The target is a DUF5666 domain-containing protein from an Acidobacteriaceae bacterium.

Target sequence: MKKFVFGSLMAVSLCSFAAFADQLTGYVSDAHCGSAHSSPSEANSKCIDKCLKGGSDPVLVSNGKVMKFDADSKDKAAALAGKNVTVDGTVDGDVIKVNTIEEAKESK

Starting antibody Fv, with heavy chain (HC) and light chain (LC) each numbered sequentially: VH: QVQLVQSGAEVKKPGSSVKVSCKASGYTFTDYFINWVRQAPGQGLEWMGEINPLYGSTYYNEKFKAKATITADKSTSTAYMELSSLRSEDTAVYYCARGEFGPPFGFDYWGQGTTVTVSS VL: DIQMTQSPSSLSASVGDRVTITCRASQDVDDYLNWYQQKPGKAPKLLIYYADSLQSGVPSRFSGSGSGTDFTFTISSLQPEDIATYFCQQSDNFPYTFGGGTKVEIK

Predicted complex (target, then binder):
């Protein structure tokens, strides 16, 4: 029997919350601007920095979706505001708990 | 054509509240900030705060944070500013204005203004 | 808060004159400086943004210059329809702040 049940592989792939958010990539914006900024530029960084200084929280824009950071993760995220990042952590709804966050490497 | 149309003039007693509306048309309401600016009689302009209508996120000038509440209704493309505990020094013309989500943050379109008069 | 000091507070000039208005910020605002025109009983109208960029539909007799703390607004040849009060505004940091205005009149 060389045919495997694709459902079993799908179930294994979905067995953990950490598996859904094992590694996320996105852009660090702020909650006031949200997905209006989704890529690095001087103009976007200026807007985000102004809003963070004004008390806005950092957010991750990933695949057009805006995700929040939990209270313990906000300072780590804010340090990378205006940058593309790779996040290793857990996701609960639309809230990210960061284990590690670092500026993304340029691909290819 | 971009248009911001505000509610009509209000005459109010001290201690009451007023809610000014600003209806946007001719553009996607959730793609721009709405700002509120006041001008007391014979005076200059003061920025009061701004809202991102998509998320309802607001920034206030600290001077007005206890006085003003800025909201937006995406379904009607309308922003609101409520002024509470009105006093005679709140007598002014109040403008809404559109701003882009980035530099230079200039206000490219303005409502016609709403005169609020607070008198006993 | 960033204080914007605008001068003069008023001026009178003849049609065809060059008019110059200055705006000084209490701290560096880079190029985030805008200029508005307000006619009596009307809302302000954006003329110049980012210190020196002309808003679409604004006549080329209007111009801006400067950076940092010192900014200049110029009408190269004053026209009758330019009777108004002019305001500078910094948009570098919250709260946004306006200059006190310059009332321009025709002699």
């Amino acid at each position: 029997m060389k045919k495997f049940v694709f459902g079993s592989l799908m179930a294994v792939s979905l067995c953990s919350f950490a598996a859904f958010a094992d590694q996320l990539t996105g852009y660090v914006s702020d909650a006031h601007c949200g997905s209006a900024h989704s890529s690095p530029s001087e103009a976007n960084s200026k807007c985000i920095d102004k809003c963070l200084k004004g008390g806005s929280d950092p957010v991750l824009v990933s695949n057009g979706k805006v995700m929040k950071f939990d209270a313990d993760s906000k300072d780590k995220a804010a340090a990378l505001a205006g940058k593309n990042v790779t996040v290793d952590g857990t996701v609960d709804g639309d809230v990210i708990k960061v284990n590690t966050i670092e500026e993304a490497k340029e691909s290819k | 054509q971009v248009q911001l149309v505000q509610s009509g003039a209000e005459v109010k007693k001290p201690g009451s509240s007023v809610k000014v509306s600003c209806k946007a048309s001719g553009y996607t309401f959730t793609d721009y900030f709405i700002n509120w600016v006041r001008q007391a009689p014979g005076q200059g302009l003061e920025w009061m705060g701004e809202i991102n209508p998509l998320y309802g996120s607001t920034y206030y000038n600290e001077k007005f944070k206890a006085k003003a509440t800025i909201t937006a209704d995406k379904s009607t493309s309308t922003a609101y500013m409520e002024l509470s505990s009105l006093r005679s020094e709140d007598t002014a013309v109040y403008y809404c204005a559109r701003g882009e989500f980035g530099p230079p943050f200039g206000f490219d379109y303005w409502g016609q203004g709403t005169t609020v008069t607070v008198s006993s | 808060d960033i204080q914007m000091t605008q001068s003069p507070s008023s001026l009178s000039a003849s049609v065809g004159d060059r008019v110059t208005i200055t705006c000084r910020a209490s701290q560096d605002v880079d190029d985030y400086l805008n200029w508005y025109q307000q006619k009596p009983g009307k809302a302000p109208k954006l003329l110049i943004y980012y210190a020196d960029s002309l808003q679409s539909g604004v006549p080329s007799r209007f111009s801006g210059s400067g950076s940092g703390t010192d900014f200049t607004f110029t009408i190269s040849s004053l026209q009758p329809e330019d009777i108004a009060t002019y305001f500078c505004q910094q948009s570098d940091n919250f709260p946004y702040t306006f200059g006190g205005g310059t009332k321009v009149e025709i002699k």

All structures and binding outcomes here are computed predictions, and none has been tested by experiment.

The first variant makes the swap HC Y59R in CDR-H2. In the parent, meaning the best design so far, HC Tyr59 lies against target His32, Gly54 and Ser56 and hydrogen bonds to the backbone of Cys51 and Ser56. The variant scores about level with the parent and is not kept. Arginine gives up the His32 packing but hydrogen bonds to Ser56 and to the backbone of Cys51 and Gly54, so one set of contacts seems to offset the other.

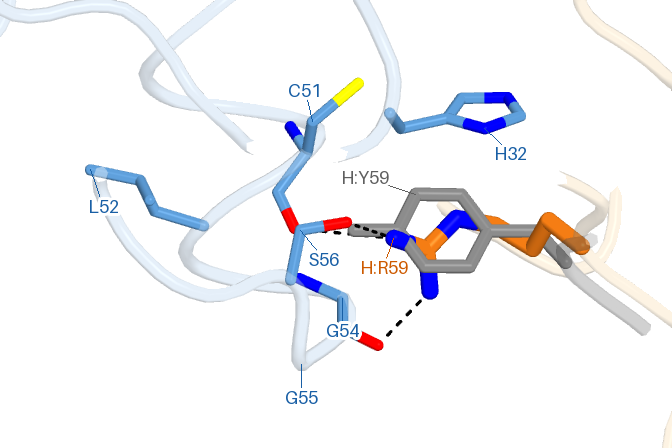
HC Y59R near target His32, Cys51, Gly54 and Ser56, with the old side chain in gray, the new one in orange and target residues in blue. The close-ups each come from a single predicted structure, whose polar contacts are dashed; the text counts only contacts that most of the models share.

LC F94Y and LC Y96D come together in CDR-L3, where both old rings rest on target Lys50 and LC Tyr96 also hydrogen bonds to it. The pair is predicted to stabilize the complex, and this variant becomes the parent. LC Asp96 forms a salt bridge with Lys50, while LC Tyr94 covers both Lys50 and Cys51. The LC Ser91 backbone gains a hydrogen bond to Lys50, and the HC Phe101 backbone loses one to target His37. Pairing the lysine's charge while keeping a ring along its hydrocarbon stem plausibly helps, though neither swap can be credited alone.

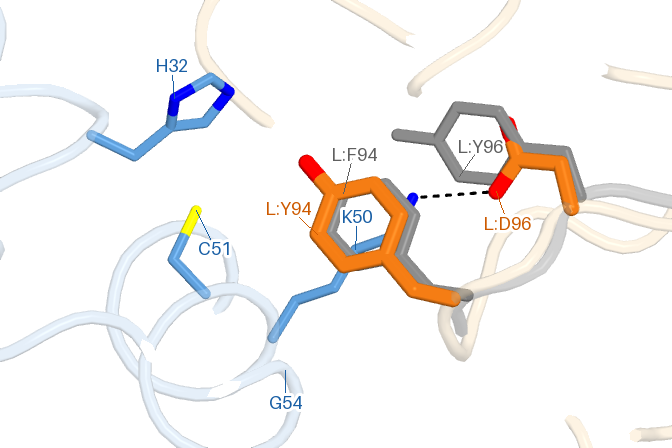
LC F94Y and Y96D beside target Lys50 and Cys51.

HC E50R reverses the charge of a CDR-H2 glutamate that hydrogen bonds to target His32. It is computed to be strongly unfavorable and is dropped. The variant cannot be placed on the target with confidence, so its contacts are unknown. A long, positive side chain is probably a poor substitute for a hydrogen bond acceptor beside this histidine.

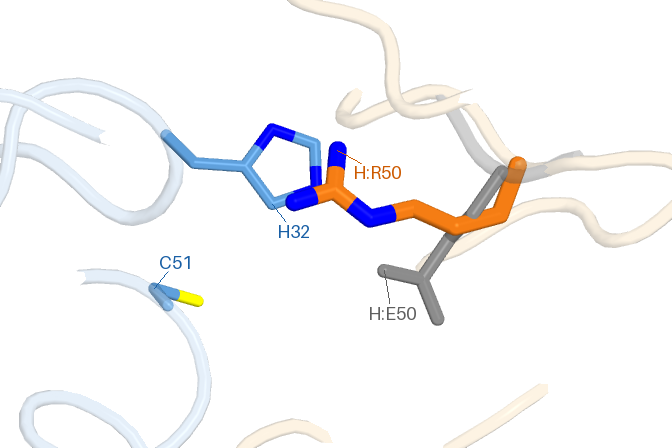
HC E50R laid onto the parent's pose, near target His32 and Cys51.

In CDR-L1, LC Y32K replaces a ring that lies against target Lys46. The variant scores below the parent, which stays. The new lysine brings its positive charge close to that of Lys46, and the salt bridge from LC Asp92 to Lys46 disappears. HC Pro103 also loses its packing on Lys46, and HC Phe105 on Lys50. Charge repulsion likely unsettles the whole patch.

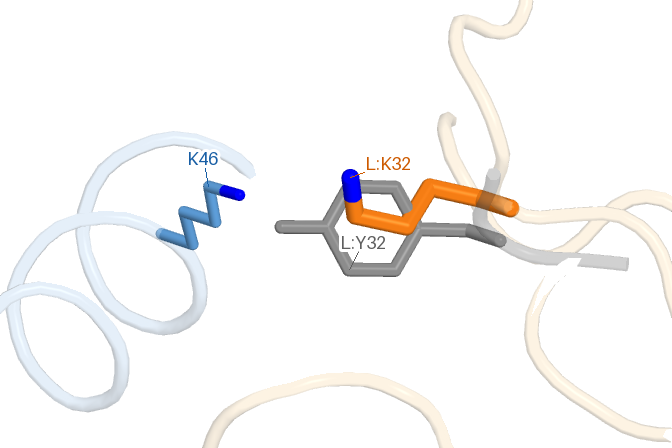
LC Y32K next to target Lys46.

LC Y32Q exchanges the same ring on target Lys46 for an uncharged amide. The change is computed to be about neutral and is not carried forward. Glutamine only grazes Lys46, which loses its contact with HC Phe105 and switches its salt bridge from LC Asp92 to LC Asp30. The ring thus appears dispensable, suggesting that the lysine swap suffered mainly from its charge.

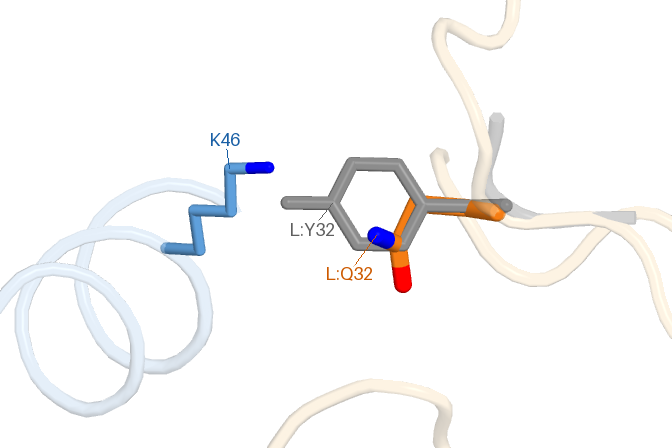
LC Y32Q next to target Lys46.

HC Y55F removes a hydroxyl in CDR-H2, where the tyrosine touches target Gly34 and Val66 and hydrogen bonds to both the backbone and side chain of Ser35. Predicted stability is essentially unchanged, so the parent stands. Phenylalanine settles along Cys33, Gly34 and Ser35, and HC Phe33 picks up target Cys47, while HC Ser57 and Tyr59 shed some contacts. The new packing may compensate for the lost hydrogen bonds.

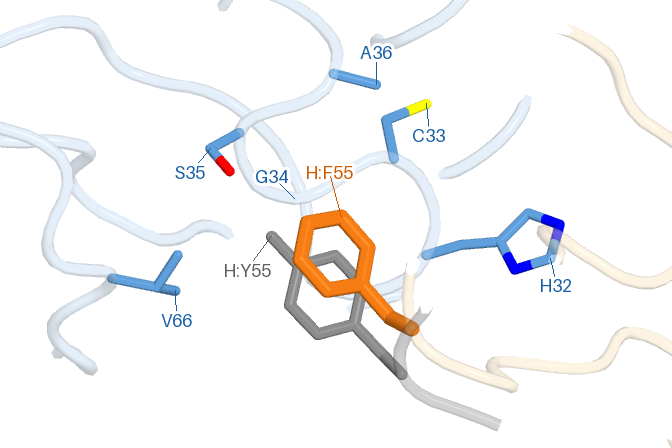
HC Y55F beside the target loop from His32 to Ala36, with Val66 also shown.

HC Y55E puts an acid in place of that tyrosine, again at target Gly34, Ser35 and Val66. This variant scores above the parent and takes over from it. Glutamate lets go of Val66 but keeps the Gly34 packing and the Ser35 hydrogen bonds. Nearby, HC Tyr59 shifts its hydrogen bonding from target Cys51 and Ser56 to Gly54. A carboxylate may accept hydrogen bonds from Ser35 more strongly than a tyrosine hydroxyl does, which would explain a gain with so similar a set of contacts.

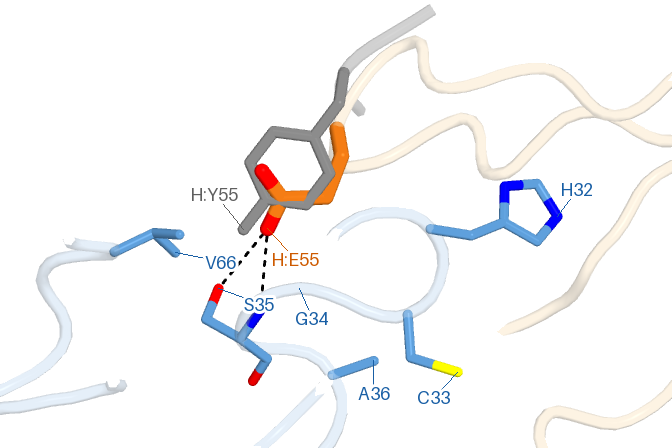
HC Y55E with target Gly34, Ser35 and Val66.

With HC E50L, a hydrophobic side chain replaces the glutamate that hydrogen bonds to target His32. The swap is predicted to destabilize the complex severely and is discarded. As with arginine, no reliable binding pose emerges. Leucine brings no positive charge, so the likely common cause is loss of the carboxylate that partners His32.

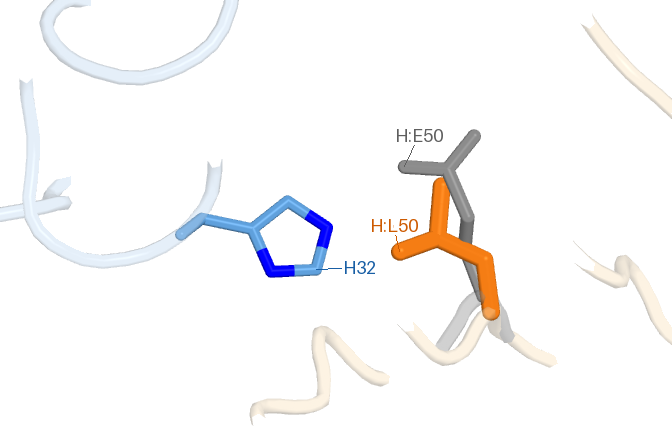
HC E50L overlaid on the parent's pose beside target His32.

LC D30Q neutralizes a CDR-L1 aspartate that has no persistent contact with the target. It scores much like the parent, which is retained. Glutamine just brushes target Lys46. With LC Asp92 available to pair with that lysine, a second acid at the rim seems to add little.

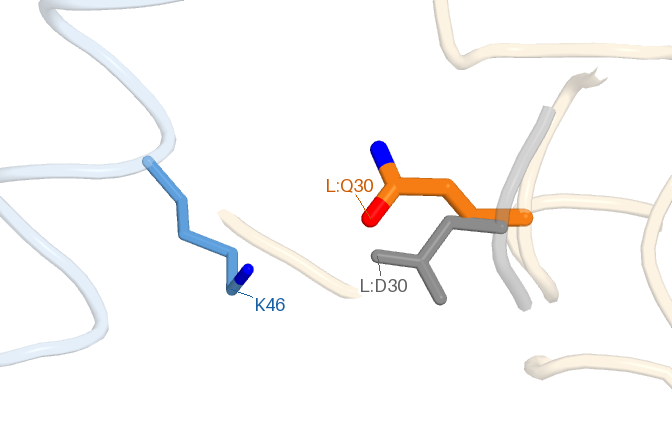
LC D30Q near target Lys46.

HC Y59T shortens a residue that by now rests on target His32 and Gly54 and hydrogen bonds to the Gly54 backbone. The swap is computed to be favorable and joins the parent. Threonine no longer reaches Gly54, but it both packs against His32 and hydrogen bonds to it. The longer tyrosine and arginine directed their hydrogen bonds farther along the target, so a short hydroxyl side chain probably helps by holding the histidine itself.

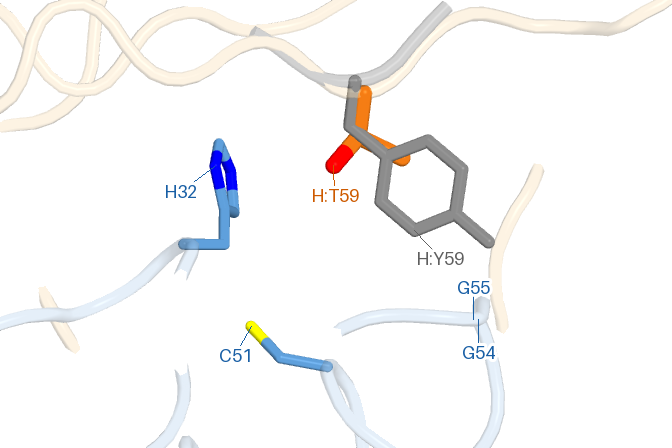
HC Y59T with target His32, Cys51 and Gly54.

In CDR-L3, LC D92N turns the aspartate that forms a salt bridge with target Lys46 into its amide. The predicted effect is negligible, and the aspartate stays. Asparagine still hydrogen bonds to Lys46, which suggests that a neutral polar partner is enough here.

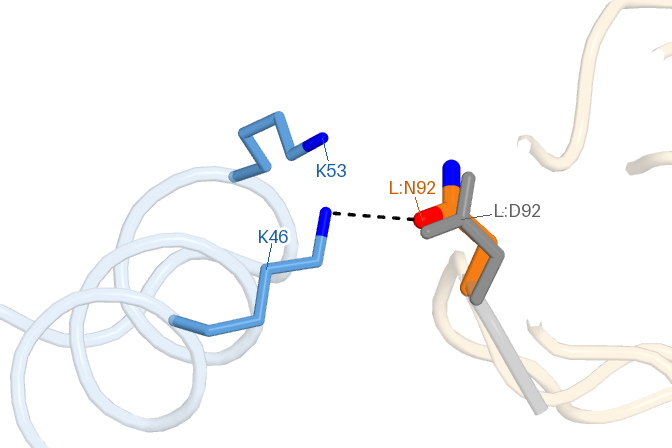
LC D92N near target Lys46 and Lys53.

HC P103I and HC F105H alter CDR-H3 together. The proline sits on target Ala43 and Lys46, and the phenylalanine on Lys46, Cys47 and Lys50, all along one helix. The variant scores far below the parent and is set aside. Isoleucine keeps only Ala43, and histidine makes no lasting contact. Lost nonpolar cover on the helix is a likely cause, perhaps along with lost loop rigidity, but the two swaps cannot be separated.

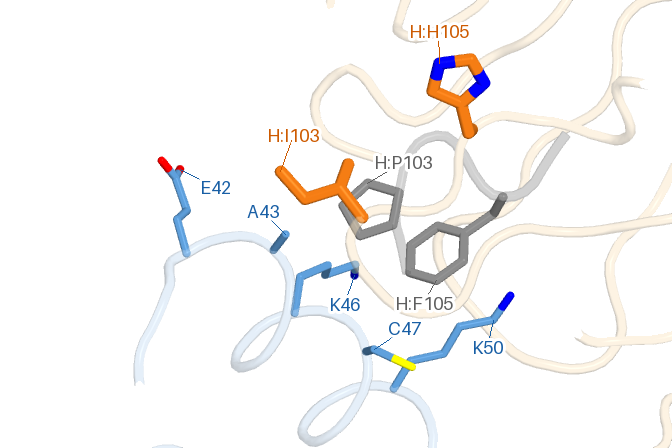
HC P103I and F105H facing target Ala43, Lys46, Cys47 and Lys50.

HC G102L adds a side chain to a CDR-H3 glycine that only skims target Ala43 and Cys47. A large destabilization of the complex is predicted, so glycine remains. Leucine does pack against His37, Ala43 and Asn44, and the LC Asp92 backbone gains a hydrogen bond to target Lys46, so the contacts do not explain the result. The loop may need a backbone shape that only glycine adopts easily.

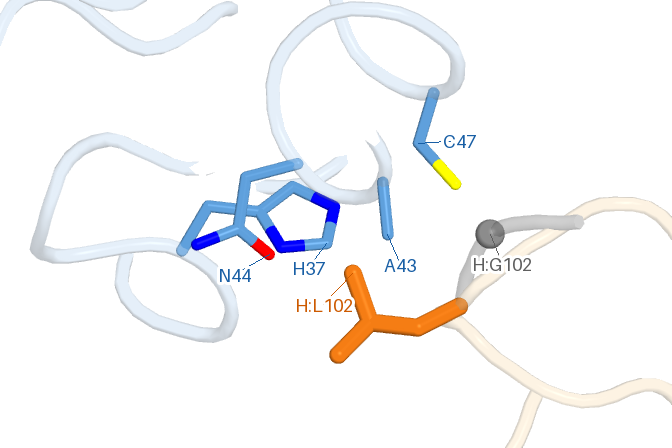
HC G102L among target His37, Ala43, Asn44 and Cys47.

LC S91Y enlarges a CDR-L3 residue that hydrogen bonds to target Lys50 through its backbone. The swap is computed to be highly unfavorable and is not adopted. That hydrogen bond survives, but HC Phe105 loses its packing on target Lys46. This seems little to account for so large a drop, and the ring may also crowd the junction of CDR-L3 and CDR-H3.

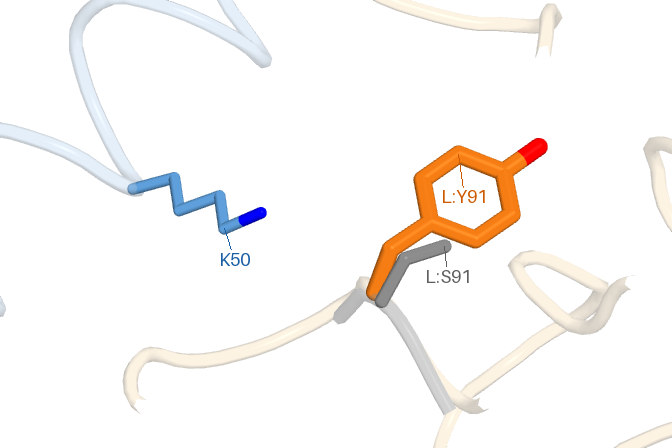
LC S91Y beside target Lys50.

HC E50D and HC I51V each shorten a CDR-H2 side chain by one carbon. The glutamate hydrogen bonds to target His32, which the isoleucine scarcely contacts. Together they score on a par with the parent, and neither is kept. Aspartate preserves the hydrogen bond, and valine remains marginal. Set beside arginine and leucine, this suggests that HC position 50 needs a carboxylate more than a particular length.

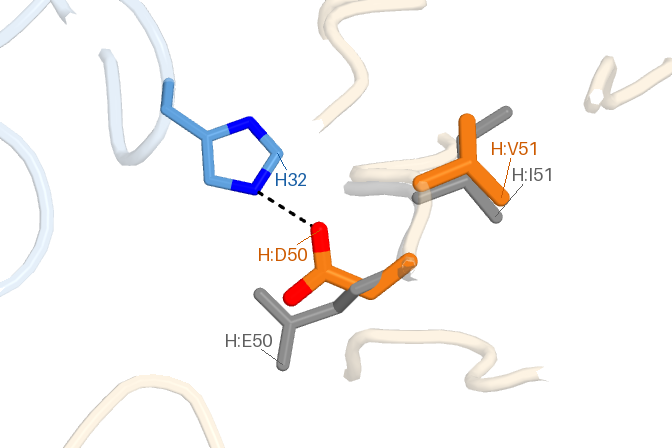
HC E50D and I51V near target His32.

HC E55D is combined with HC T59Y. In the parent, the glutamate touches target Gly34 and hydrogen bonds to Ser35, while the threonine packs and hydrogen bonds against His32. The pair is predicted to destabilize the complex greatly, and the parent is kept. Aspartate loses Gly34 and Ser35 and only grazes Ala31. Tyrosine returns to Gly54 and packs on His32 without hydrogen bonding to it, and HC Phe33 leaves target Cys47. Tyrosine is already known to score below threonine here, and aspartate, apparently too short to reach Ser35, probably adds to the loss.

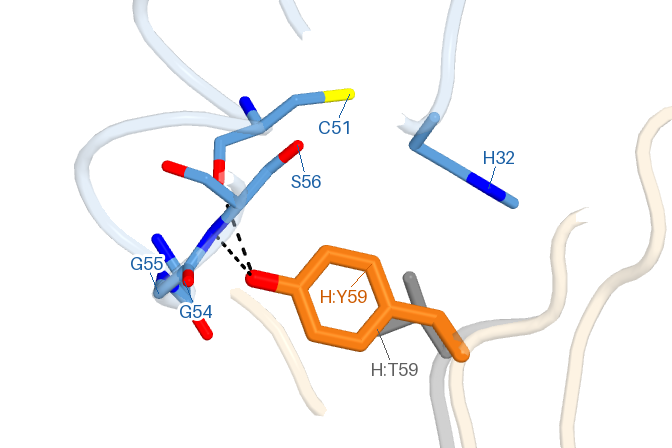
HC T59Y with target His32, Cys51, Gly54 and Ser56.

LC Y32K is paired with LC Y94F, replacing the tyrosine on target Lys46 and the one on Lys50 and Cys51. This variant scores below the parent and is not retained. Phenylalanine keeps both of its predecessor's packing partners, whereas lysine again sits close to Lys46 and the LC Asp92 salt bridge is lost. Since LC Y32K was unfavorable alone, repulsion is the likelier cause.

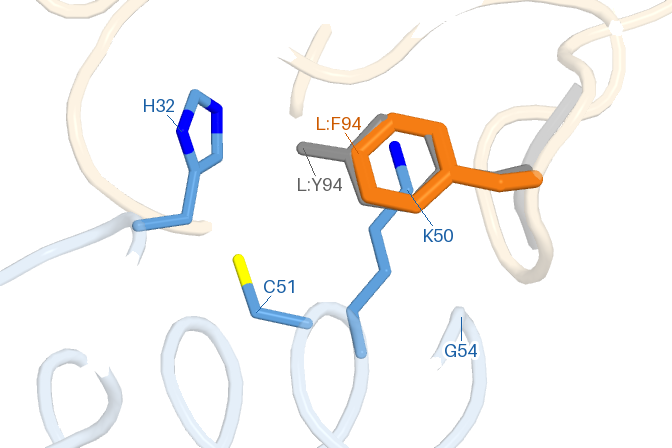
LC Y94F beside target Lys50 and Cys51.

The best design overall carries HC Y55E and Y59T with LC F94Y and Y96D. It scores far above the starting Fv, with moderate confidence in its predicted interface.

Final sequence: VH: QVQLVQSGAEVKKPGSSVKVSCKASGYTFTDYFINWVRQAPGQGLEWMGEINPLEGSTTYNEKFKAKATITADKSTSTAYMELSSLRSEDTAVYYCARGEFGPPFGFDYWGQGTTVTVSS VL: DIQMTQSPSSLSASVGDRVTITCRASQDVDDYLNWYQQKPGKAPKLLIYYADSLQSGVPSRFSGSGSGTDFTFTISSLQPEDIATYFCQQSDNYPDTFGGGTKVEIK

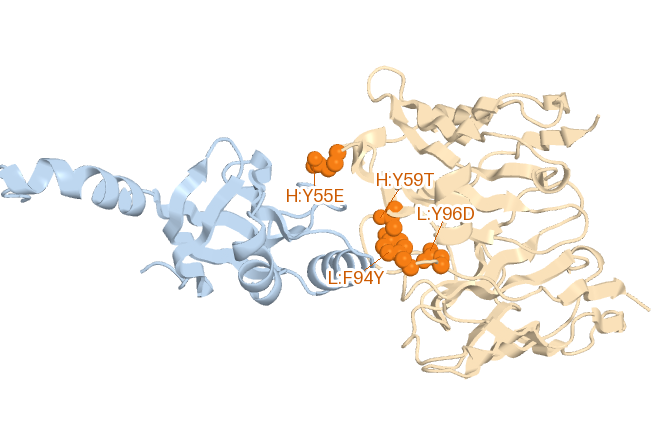
The final complex, with the target in pale blue, the binder in pale orange and side chains that differ from the start as orange spheres.

The predictions favor a binder that meets the target's His32 to Ser35 loop with polar side chains of suitable reach. His32 wants an acid at HC position 50, where glutamate or aspartate appears to serve, and a short hydroxyl such as threonine at HC position 59. HC Phe33, Asn52 and Ser57 complete its surroundings, though they were not varied. For Ser35, the favored partner is glutamate at HC position 55, ahead of either aromatic ring and probably of the shorter aspartate.

On the helix bearing target Lys46 and Lys50, the predictions favor nonpolar cover with acidic or polar partners for the charged tips. HC Pro103 and Phe105 supply the cover, and LC Tyr94 and Asp96 together suit Lys50. Lys46 is less demanding, tolerating glutamine at LC position 30 or 32, or asparagine at LC position 92.

The changes to avoid are removing the acid at HC position 50, placing a positive charge beside target Lys46, giving up the CDR-H3 proline and phenylalanine together, and adding bulk at HC Gly102 or LC Ser91, even where it appears to bring extra contact.